# Substitutions in a minibinder against a Pseudomonas fimbrial adhesion domain

The target is a fimbrial-type adhesion domain-containing protein from Pseudomonas: MNKGISAFCGVALAMSCGMASAVTSVTGGTIKFTGSVVNAACAVSAASSELTVNMGQVRLASFTGLGVEASKTRFNIELLDCDTAISQTATIKFQATASANSQAFDAGIGAGKATGIGLQIRDQNNIVVAPNAGVSTQTQLIPGRNILPFSVSYISVLGAVEAGDASANIDFVVNYQ

The starting design is a 79-residue minibinder: GEIEIKIKKGNARMTFRLKGEKIDEELLELAIDNIEFYVELFEEDPEEYGGLRQRLPLIDKKGDKAILEIELELEDEDN

The predicted pose of the binder on its target:
């Protein structure tokens, strides 16, 4: 009598336990948040603070002599929330290892890098902004947003050049006046 | 001297004014190169750059100076 009811109650309890939902938890991932708060007349846009300029490929044959430029590519630095009551002008300096030509940055990272190739940056006046000591043409700021145009080219810095990686990482500094 | 260039493509209006005492061929070439930059910038993202107003100083190899004024506007089609 009770054995039959206990077996049926056991089946009913098993069905009730099977209807309970289990919560599954798995480790997801990591979210990194980056940025800064600066004490300056303007703020550099997020896009400009981690900018990638794709210059494509350039044929070795394009370098027909010392000081030949190739693959001119435009880029810009964007300044936001500019307060012209604080500063009225800005300039840009670019900082990285110079090449054999003091007017161009060293190009190529790691084994198999190109040799005899540098990167030359020019401002809106087509004036070279030399590594480290060079300063861009002074820009008159307007309130709010300011776009600073630049271009970059590969340049041969030795008489003999060799193909390979020509990447570079170049830091920039904004100076306000 | 002053040279004005207006470009309209669809609802995009772009006005460029090159102002200087002596605008030689080199200053004009610098201005055209920069105008092409802003046209490409505006065409890539019209809503982002609509309303941009900027003044860009230019100087040639002889030291002659000009100002390129930039105005990028996006018109509403129905409003």
């Amino acid at each position: 009598m009770n054995k039959g009811i206990s077996a049926f109650c056991g089946v009913a309890l098993a069905m009730s336990c099977g209807m309970a939902s289990a919560v599954t938890s798995v480790t997801g991932g990591t979210i990194k948040f980056t940025g800064s708060v600066v004490n300056a007349a303007c703020a550099v846009s997020a896009a400009s603070s981690e900018l990638t300029v794709n210059m494509g490929q350039v044929r070795l044959a394009s370098f027909t002599g010392l000081g030949v430029e190739a693959s001119k590519t435009r880029f810009n630095i964007e300044l936001l929330d500019c307060d012209t009551a604080i500063s009225q002008t800005a300039t840009i300096k670019f900082q990285a290892t110079a090449s054999a030509n003091s007017q161009a940055f060293d190009a190529g990272i790691g084994a198999g890098k190109a040799t005899g190739i540098g990167l030359q940056i020019r401002d809106q006046n087509n004036i070279v902004v030399a590594p480290n000591a060079g300063v861009s043409t002074q820009t008159q700021l307007i309130p709010g947003r300011n776009i600073l145009p630049f271009s970059v080219s590969y340049i041969s810095v030795l008489g003999a050049v060799e193909a390979g990686d020509a990447s570079a990482n170049i830091d920039f500094v904004v100076n306000y006046q | 001297g002053e040279i004005e260039i207006k470009i309209k493509k669809g609802n995009a209006r772009m006005t460029f004014r090159l102002k200087g005492e002596k605008i030689d061929e080199e200053l004009l070439e610098l201005a055209i190169d920069n105008i092409e930059f802003y046209v490409e910038l505006f065409e890539e993202d019209p809503e982002e750059y609509g309303g941009l107003r900027q003044r860009l100083p230019l100087i040639d190899k002889k030291g002659d100076k000009a100002i390129l004024e930039i105005e990028l506007e996006l018109e509403d089609e129905d409003n």

The site on the target combines strand residues, including R74 to N76 and N146, I147 and P149, with loop residues such as Q124, N125, I142 and R145. The binder meets it with its first helix, its third strand and a loop. Along the helix, binder D33, E36 and E40 form salt bridges with target R74, while binder F37 and Y38 cover target I147 and P149. The binder's strand makes backbone hydrogen bonds to target Q124 and N125.

Every complex described here is modeled, and every binding outcome is a prediction, not a measurement. Each round makes substitutions in the baseline, the best design up to that point, and is judged against it.

## Round 1: F37Y and E77D

With F37Y and E77D, the design is more likely to bind, by the model. Binder F37, on the helix, lies against target R74, N76, I147 and P149. Tyrosine keeps most of that contact, trading I147 for F75, and adds hydrogen bonds to N76 and the backbone of F75 and N76. Binder E40 loses its salt bridge to R74. Loop position 77 has no steady contact before or after, so the new hydroxyl is the likelier cause. Both substitutions enter the baseline.

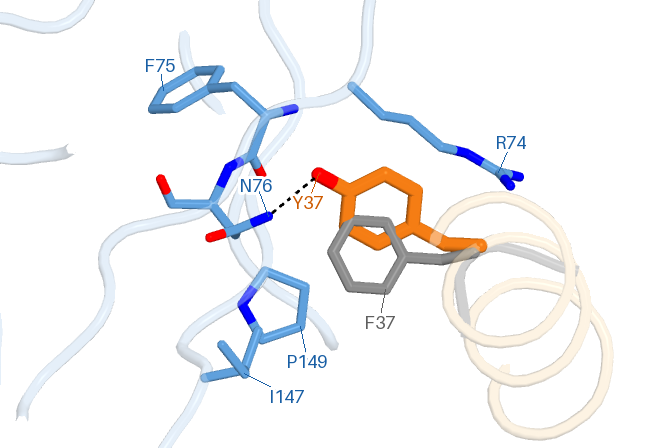
F37Y near target R74, F75, N76, I147 and P149, with the old side chain gray, the new one orange and target residues blue. In every panel, a dashed line is a polar contact in that particular model; the description keeps to bonds found in a majority of the models.

## Round 2: P57S

P57S ranks about level with the baseline, which stays as it is. Binder P57, on the strand, touches target T139 and hydrogen-bonds through its backbone to Q124. Serine keeps that bond and adds one to N125 but gives up T139. Nearby, binder R55 gains contact with target I142, while D33 loses a backbone bond to R74. The gains and losses may simply cancel.

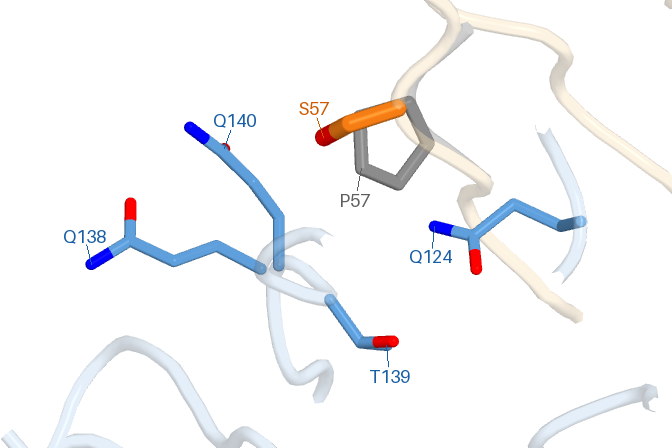
P57S beside target Q124, Q138, T139 and Q140.

## Round 3: L41I

L41I makes no real difference by the score and is not kept. Leucine and isoleucine at this helix position both only graze target N76, so their difference in shape probably matters little. Binder Y37 loses its bond to the target F75 backbone without evident cost.

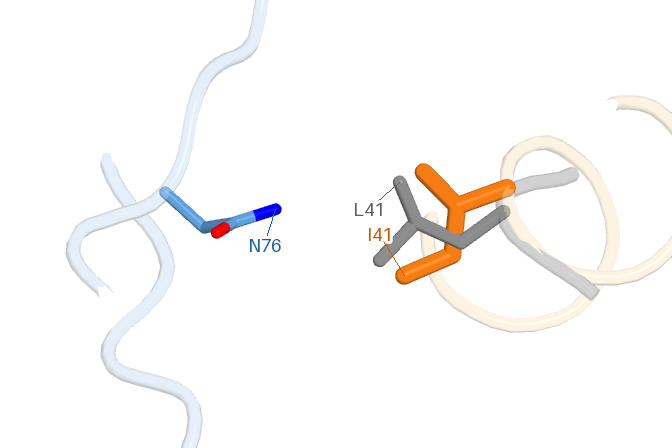
L41I next to target N76.

## Round 4: Y38D, L56A and I59L

The calculation strongly disfavors Y38D, L56A and I59L together, and cannot place the variant reliably. In the baseline, binder Y38 covers target I147 and bonds to its backbone, L56 rests against Q124 and P149, and I59 makes a backbone bond to N125. Aspartate and alanine remove much nonpolar surface, a plausible cause, though the three effects cannot be separated.

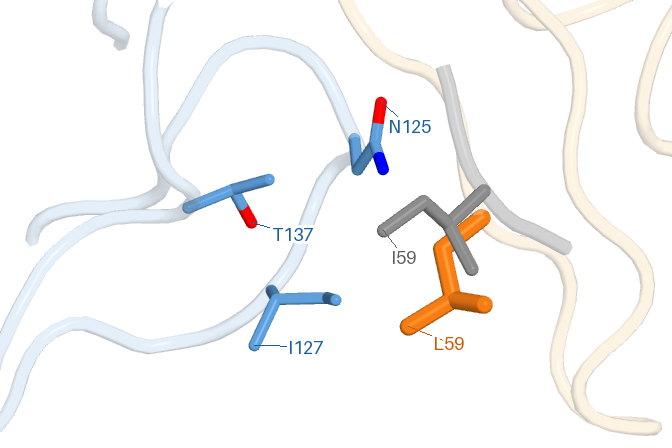
I59L with target N125, I127 and T137.

## Round 5: D33I, N34K and L56R

The variant carrying D33I, N34K and L56R ranks far lower, with no dependable binding geometry. It replaces binder D33, which bonds through its backbone to target R74, N34, which bonds to the Q124 backbone, and L56, which lies on P149. Removing an acid and adding two long cations may suit a site containing R74 poorly, but no single substitution can be blamed.

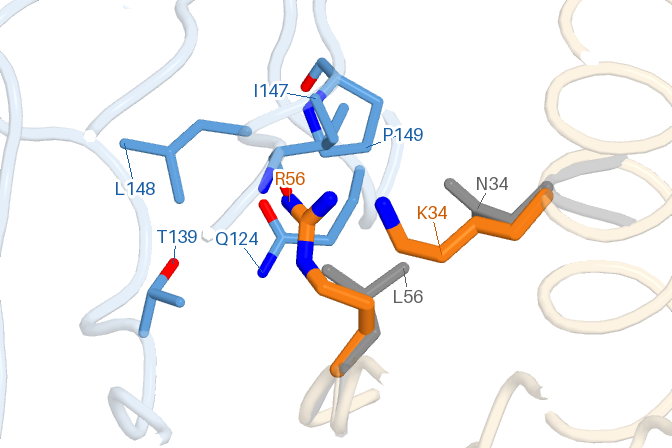
L56R and N34K laid onto the earlier design's pose, with target Q124, T139, I147, L148 and P149.

## Round 6: L28M, Y37F and I59K

L28M, Y37F and I59K give a design that is inferior by the score. Binder position 28 has no steady target contact, and K59 keeps the backbone bond to target N125. Phenylalanine at 37 regains I147, and binder E40 again pairs with R74, but the hydrogen bonds to F75 and N76 vanish. This mirrors round 1 and supports a role for the hydroxyl without isolating it.

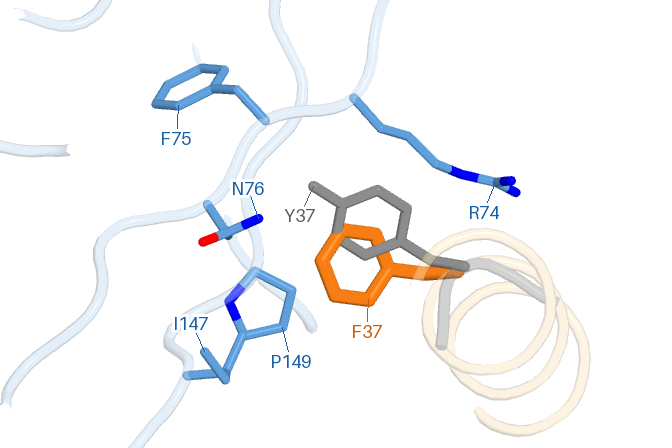
Y37F among target R74, F75, N76, I147 and P149.

## Round 7: L52M, Q54L and L58F

After L52M, Q54L and L58F, the design is much less likely to bind, by the model, and its placement is uncertain. All three sit on the binder's strand, where L52 contacts target R145 and I147, Q54 bonds to the I147 backbone, and L58 touches Q124. A leucine side chain cannot hydrogen-bond as glutamine does, which may contribute, as may the altered shapes at 52 and 58.

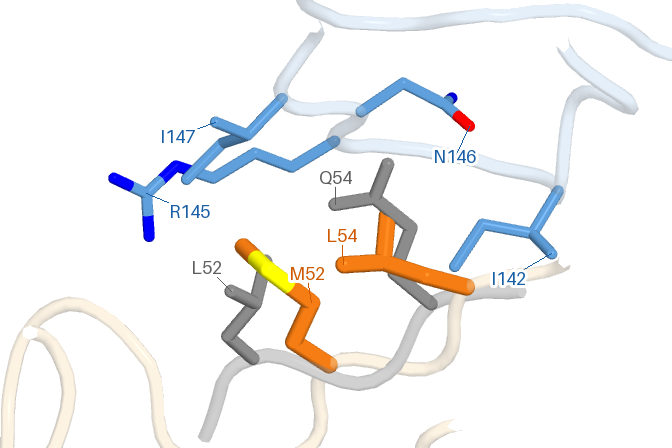
Q54L and L52M alongside target I142, R145, N146 and I147.

## Round 8: Y37W and I59L

The pair Y37W and I59L ranks lower. Binder L59 preserves the backbone bond to target N125. Tryptophan still meets target R74 and F75, but loses N76, P149 and all of tyrosine's hydrogen bonds, and binder P57 comes away from T139. The contacts point to position 37, where a larger ring seems to fit less well.

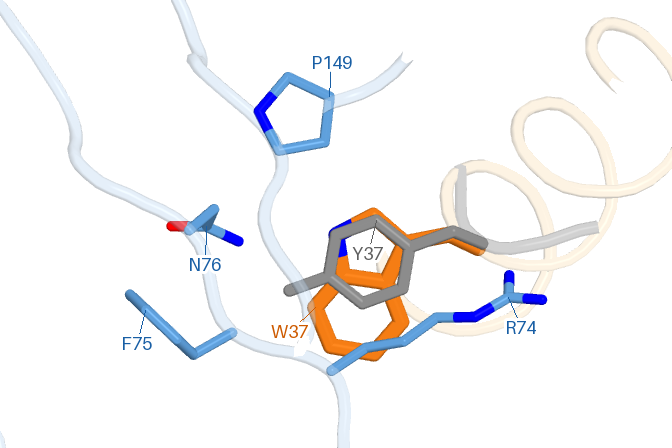
Y37W with target R74, F75, N76 and P149.

## Round 9: L30V, Y37I and L58I

L30V, Y37I and L58I prove far inferior by the score, and no trustworthy complex emerges. Binder L30 and L58 normally rest against target N125 and Q124, and their beta-branched replacements may not reach as well. Isoleucine at 37 offers neither ring nor hydroxyl to target N76. Any of these could account for the drop.

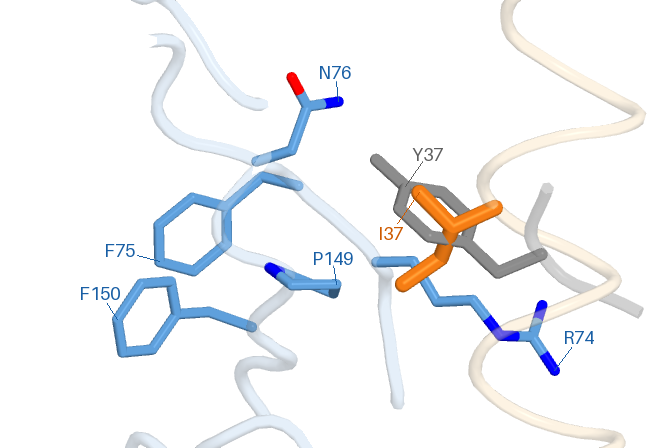
Y37I facing target R74, F75, N76, P149 and F150.

## Round 10: L30K, Q54N and D64N

The calculation favors L30K, Q54N and D64N. On the helix, binder K30 keeps leucine's contact with target N125 and adds a hydrogen bond to its backbone, as suits a long chain with a donor at its tip. On the strand, the shorter N54 retains glutamine's contacts with N146 and I147 and also bonds to the R145 backbone. Position 64, on the fourth strand, makes no steady contact.

Elsewhere, binder R55 settles against target Q140 and I142, and P57 gains a backbone bond to N125, while Y37 loses its bond to F75. The credit cannot be divided from this round alone, and all three substitutions join the baseline.

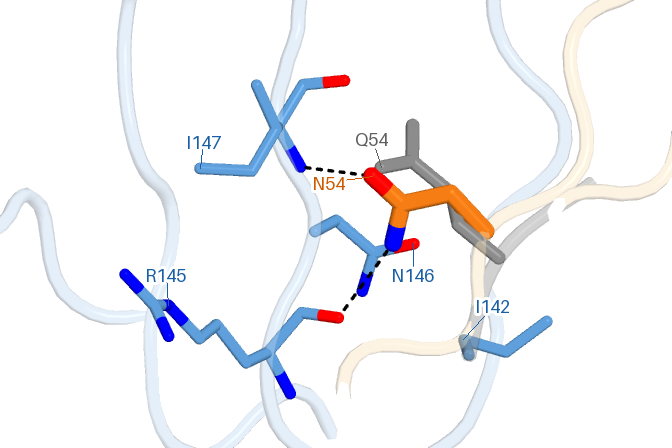
Q54N beside target I142, R145, N146 and I147.

## Round 11: K30A

On its own, K30A ranks far lower. Alanine loses both the contact and the hydrogen bond with target N125, and merely brushes Q124. The bonds from binder N54 to target R145 and from P57 to N125 also disappear. This isolates position 30 as important, probably because lysine's reach helps hold the target loop against the binder.

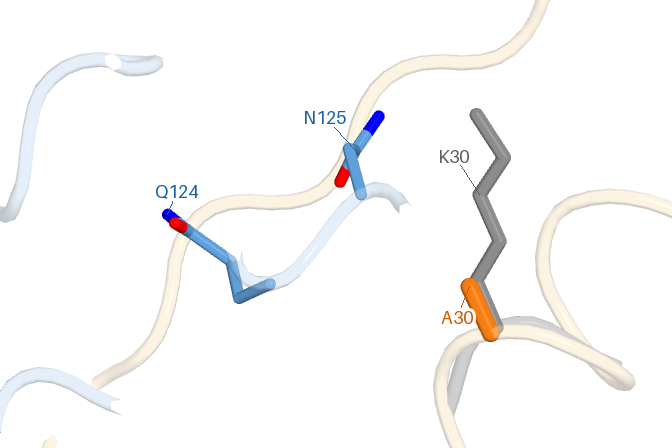
K30A near target Q124 and N125.

## Round 12: N54S and I59K

Together, N54S and I59K make binding much less likely, by the model. Serine loses asparagine's bonds to the target R145 and I147 backbone, retaining only glancing contact with I142 and I147, and binder R55 leaves Q140. Since K59 keeps its backbone bond to N125, the likelier explanation is that serine is too short.

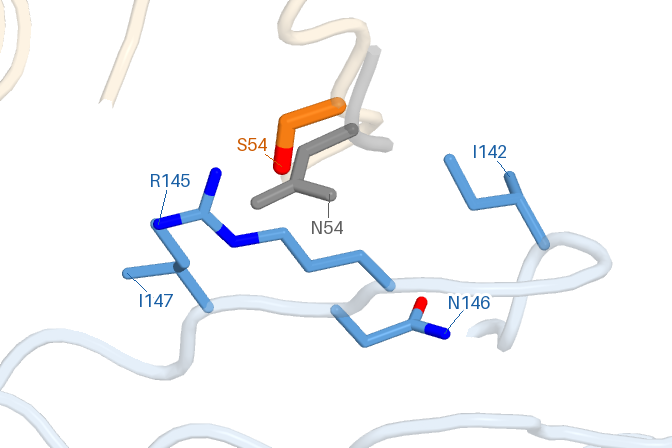
N54S with target I142, R145, N146 and I147.

## Round 13: K30L, R53K and R55H

The combination of K30L, R53K and R55H is disfavored by the calculation. Binder L30 touches target N125 but cannot bond to it through its side chain. On the strand, position 53 stays marginal, and H55 keeps target I142 but loses Q140. The same N54 and P57 bonds lapse as with K30A, suggesting that lysine's tip matters as well as its length, though H55 may share responsibility.

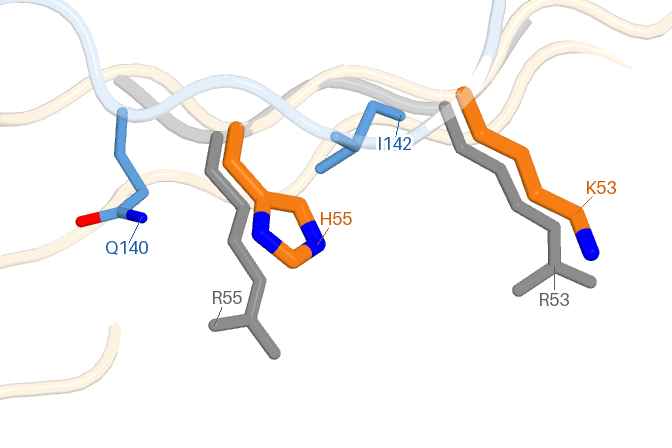
R55H and R53K by target Q140 and I142.

## Round 14: Y37W

Y37W alone is far inferior by the score. As in round 8, tryptophan contacts only target R74 and F75, giving up P149 and the hydrogen bond to N76. Binder Y49 gains target I147, but N54 loses its R145 bond and R55 loses Q140. Here the cost belongs to tryptophan, whose bulk apparently cannot replace tyrosine's fit and hydroxyl.

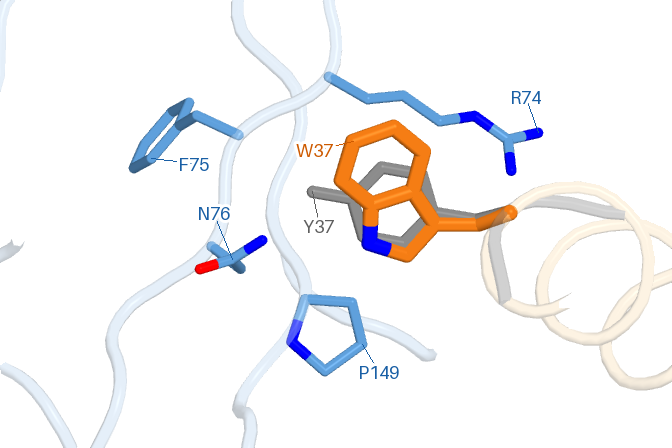
Y37W against target R74, F75, N76 and P149.

## Round 15: N34Q and E40L

With N34Q and E40L, the design ranks far lower and has no well-defined position on the target. Both lie on the binder's helix, where N34 nestles against target Q124 and bonds to its backbone, while E40 only skims R74. Glutamine's extra carbon may misplace the amide, and leucine removes a charge near the arginine. Either or both could matter.

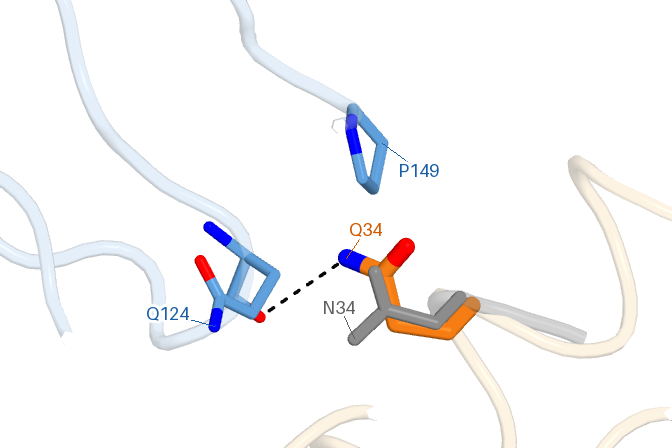
N34Q close to target Q124 and P149.

## Round 16: K30S, R53Q and I67K

By the model, K30S, R53Q and I67K leave the design much less likely to bind, with no reliable docking. Binder R53 makes only faint contact with target I142 and R145, as does I67, on the fourth strand, with Q140. Shortening K30, which holds N125, is the leading suspect given the alanine result, though lysine at 67 could also unsettle the binder's fold.

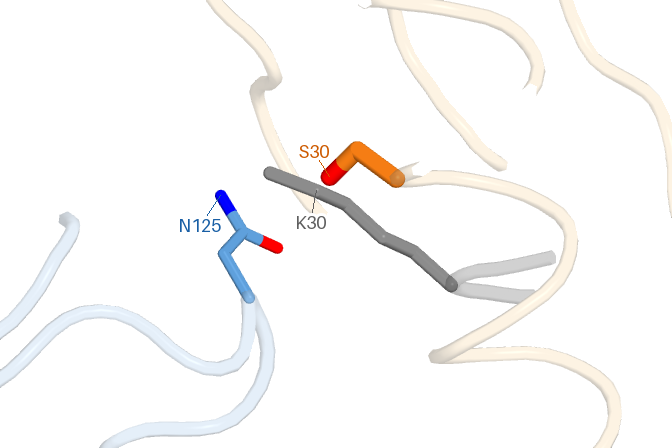
K30S next to target N125.

## Round 17: Y38F

Y38F is strongly favored by the calculation and becomes the baseline. On the helix, binder Y38 covers target I147 and bonds to its backbone, whereas phenylalanine keeps only the nonpolar contact. Binder Y49 now also meets I147, while N54 loses R145 and N146, and R55 loses Q140.

These contacts do not readily explain so large a gain. One possibility is that the hydroxyl costs more to bury than its bond repays, and that removing it lets the rings close around I147.

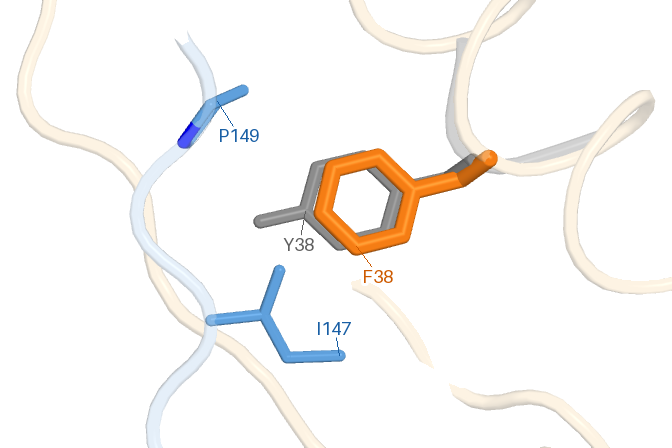
Y38F with target I147 and P149.

## Round 18: Y37E, L41F and I59Q

The set Y37E, L41F and I59Q ranks far lower. Glutamate at binder position 37 touches only target R74, while F41 moves onto R74, F75 and N76. Binder F38 gains P149, E40 pairs with R74, and Y49 bonds to N76 but leaves R145. Q59 keeps its backbone bond to N125, although P57 loses its own. The rearranged contacts apparently cannot make up for tyrosine at 37.

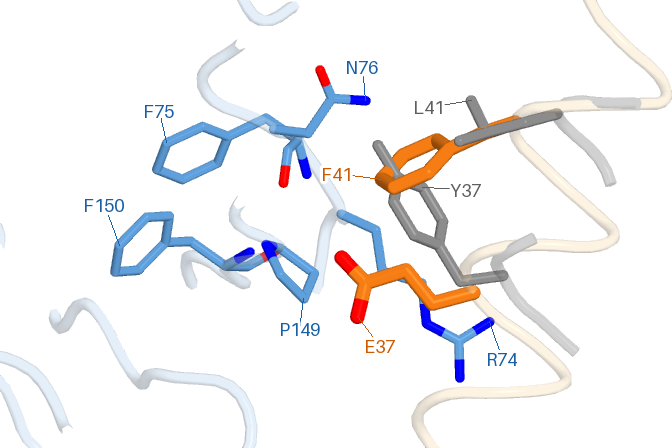
Y37E and L41F among target R74, F75, N76, P149 and F150.

## The final design and what the target wants

The best design comes from round 17 and carries L30K, F37Y, Y38F, Q54N, D64N and E77D. It ranks far higher than the start, with a confidently predicted interface.

Its sequence is: GEIEIKIKKGNARMTFRLKGEKIDEELLEKAIDNIEYFVELFEEDPEEYGGLRNRLPLIDKKGNKAILEIELELEDDDN

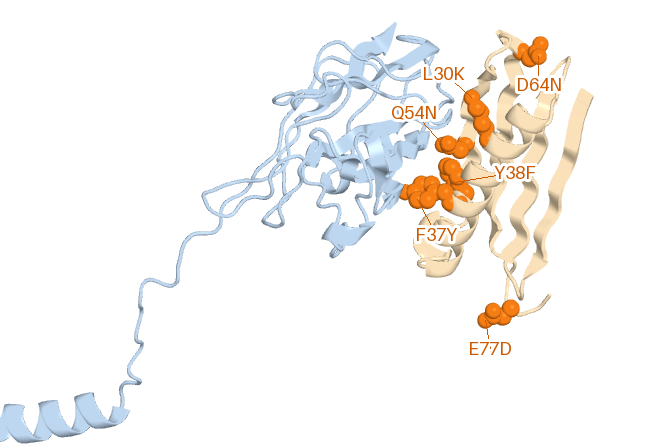
The whole final complex, with the target pale blue, the binder pale orange and side chains that differ from the start as orange spheres.

The predictions favor different rings at neighboring helix positions: tyrosine at binder 37, whose hydroxyl finds target N76, and phenylalanine at 38, over target I147. They also favor a long hydrogen-bond donor, lysine, at binder 30 to reach target N125. At binder 54, an amide that bonds to the I147 backbone appears suitable, though asparagine is never tested alone.

Around these, the favored design keeps binder D33 and E36 paired with target R74, E48 paired with R145, and N34 bonded to Q124. Binder Y49, L52 and L56 supply nonpolar cover for I147 and P149, while the backbone at 57 and 59 holds the Q124 and N125 loop. Most of these roles are inferred from contacts alone.

The clearest things to avoid are tryptophan at binder 37 and alanine at 30. On evidence from combined substitutions, the predictions also disfavor nonaromatic residues at 37 or 38, serine or leucine at 54, and small or charged residues at 56.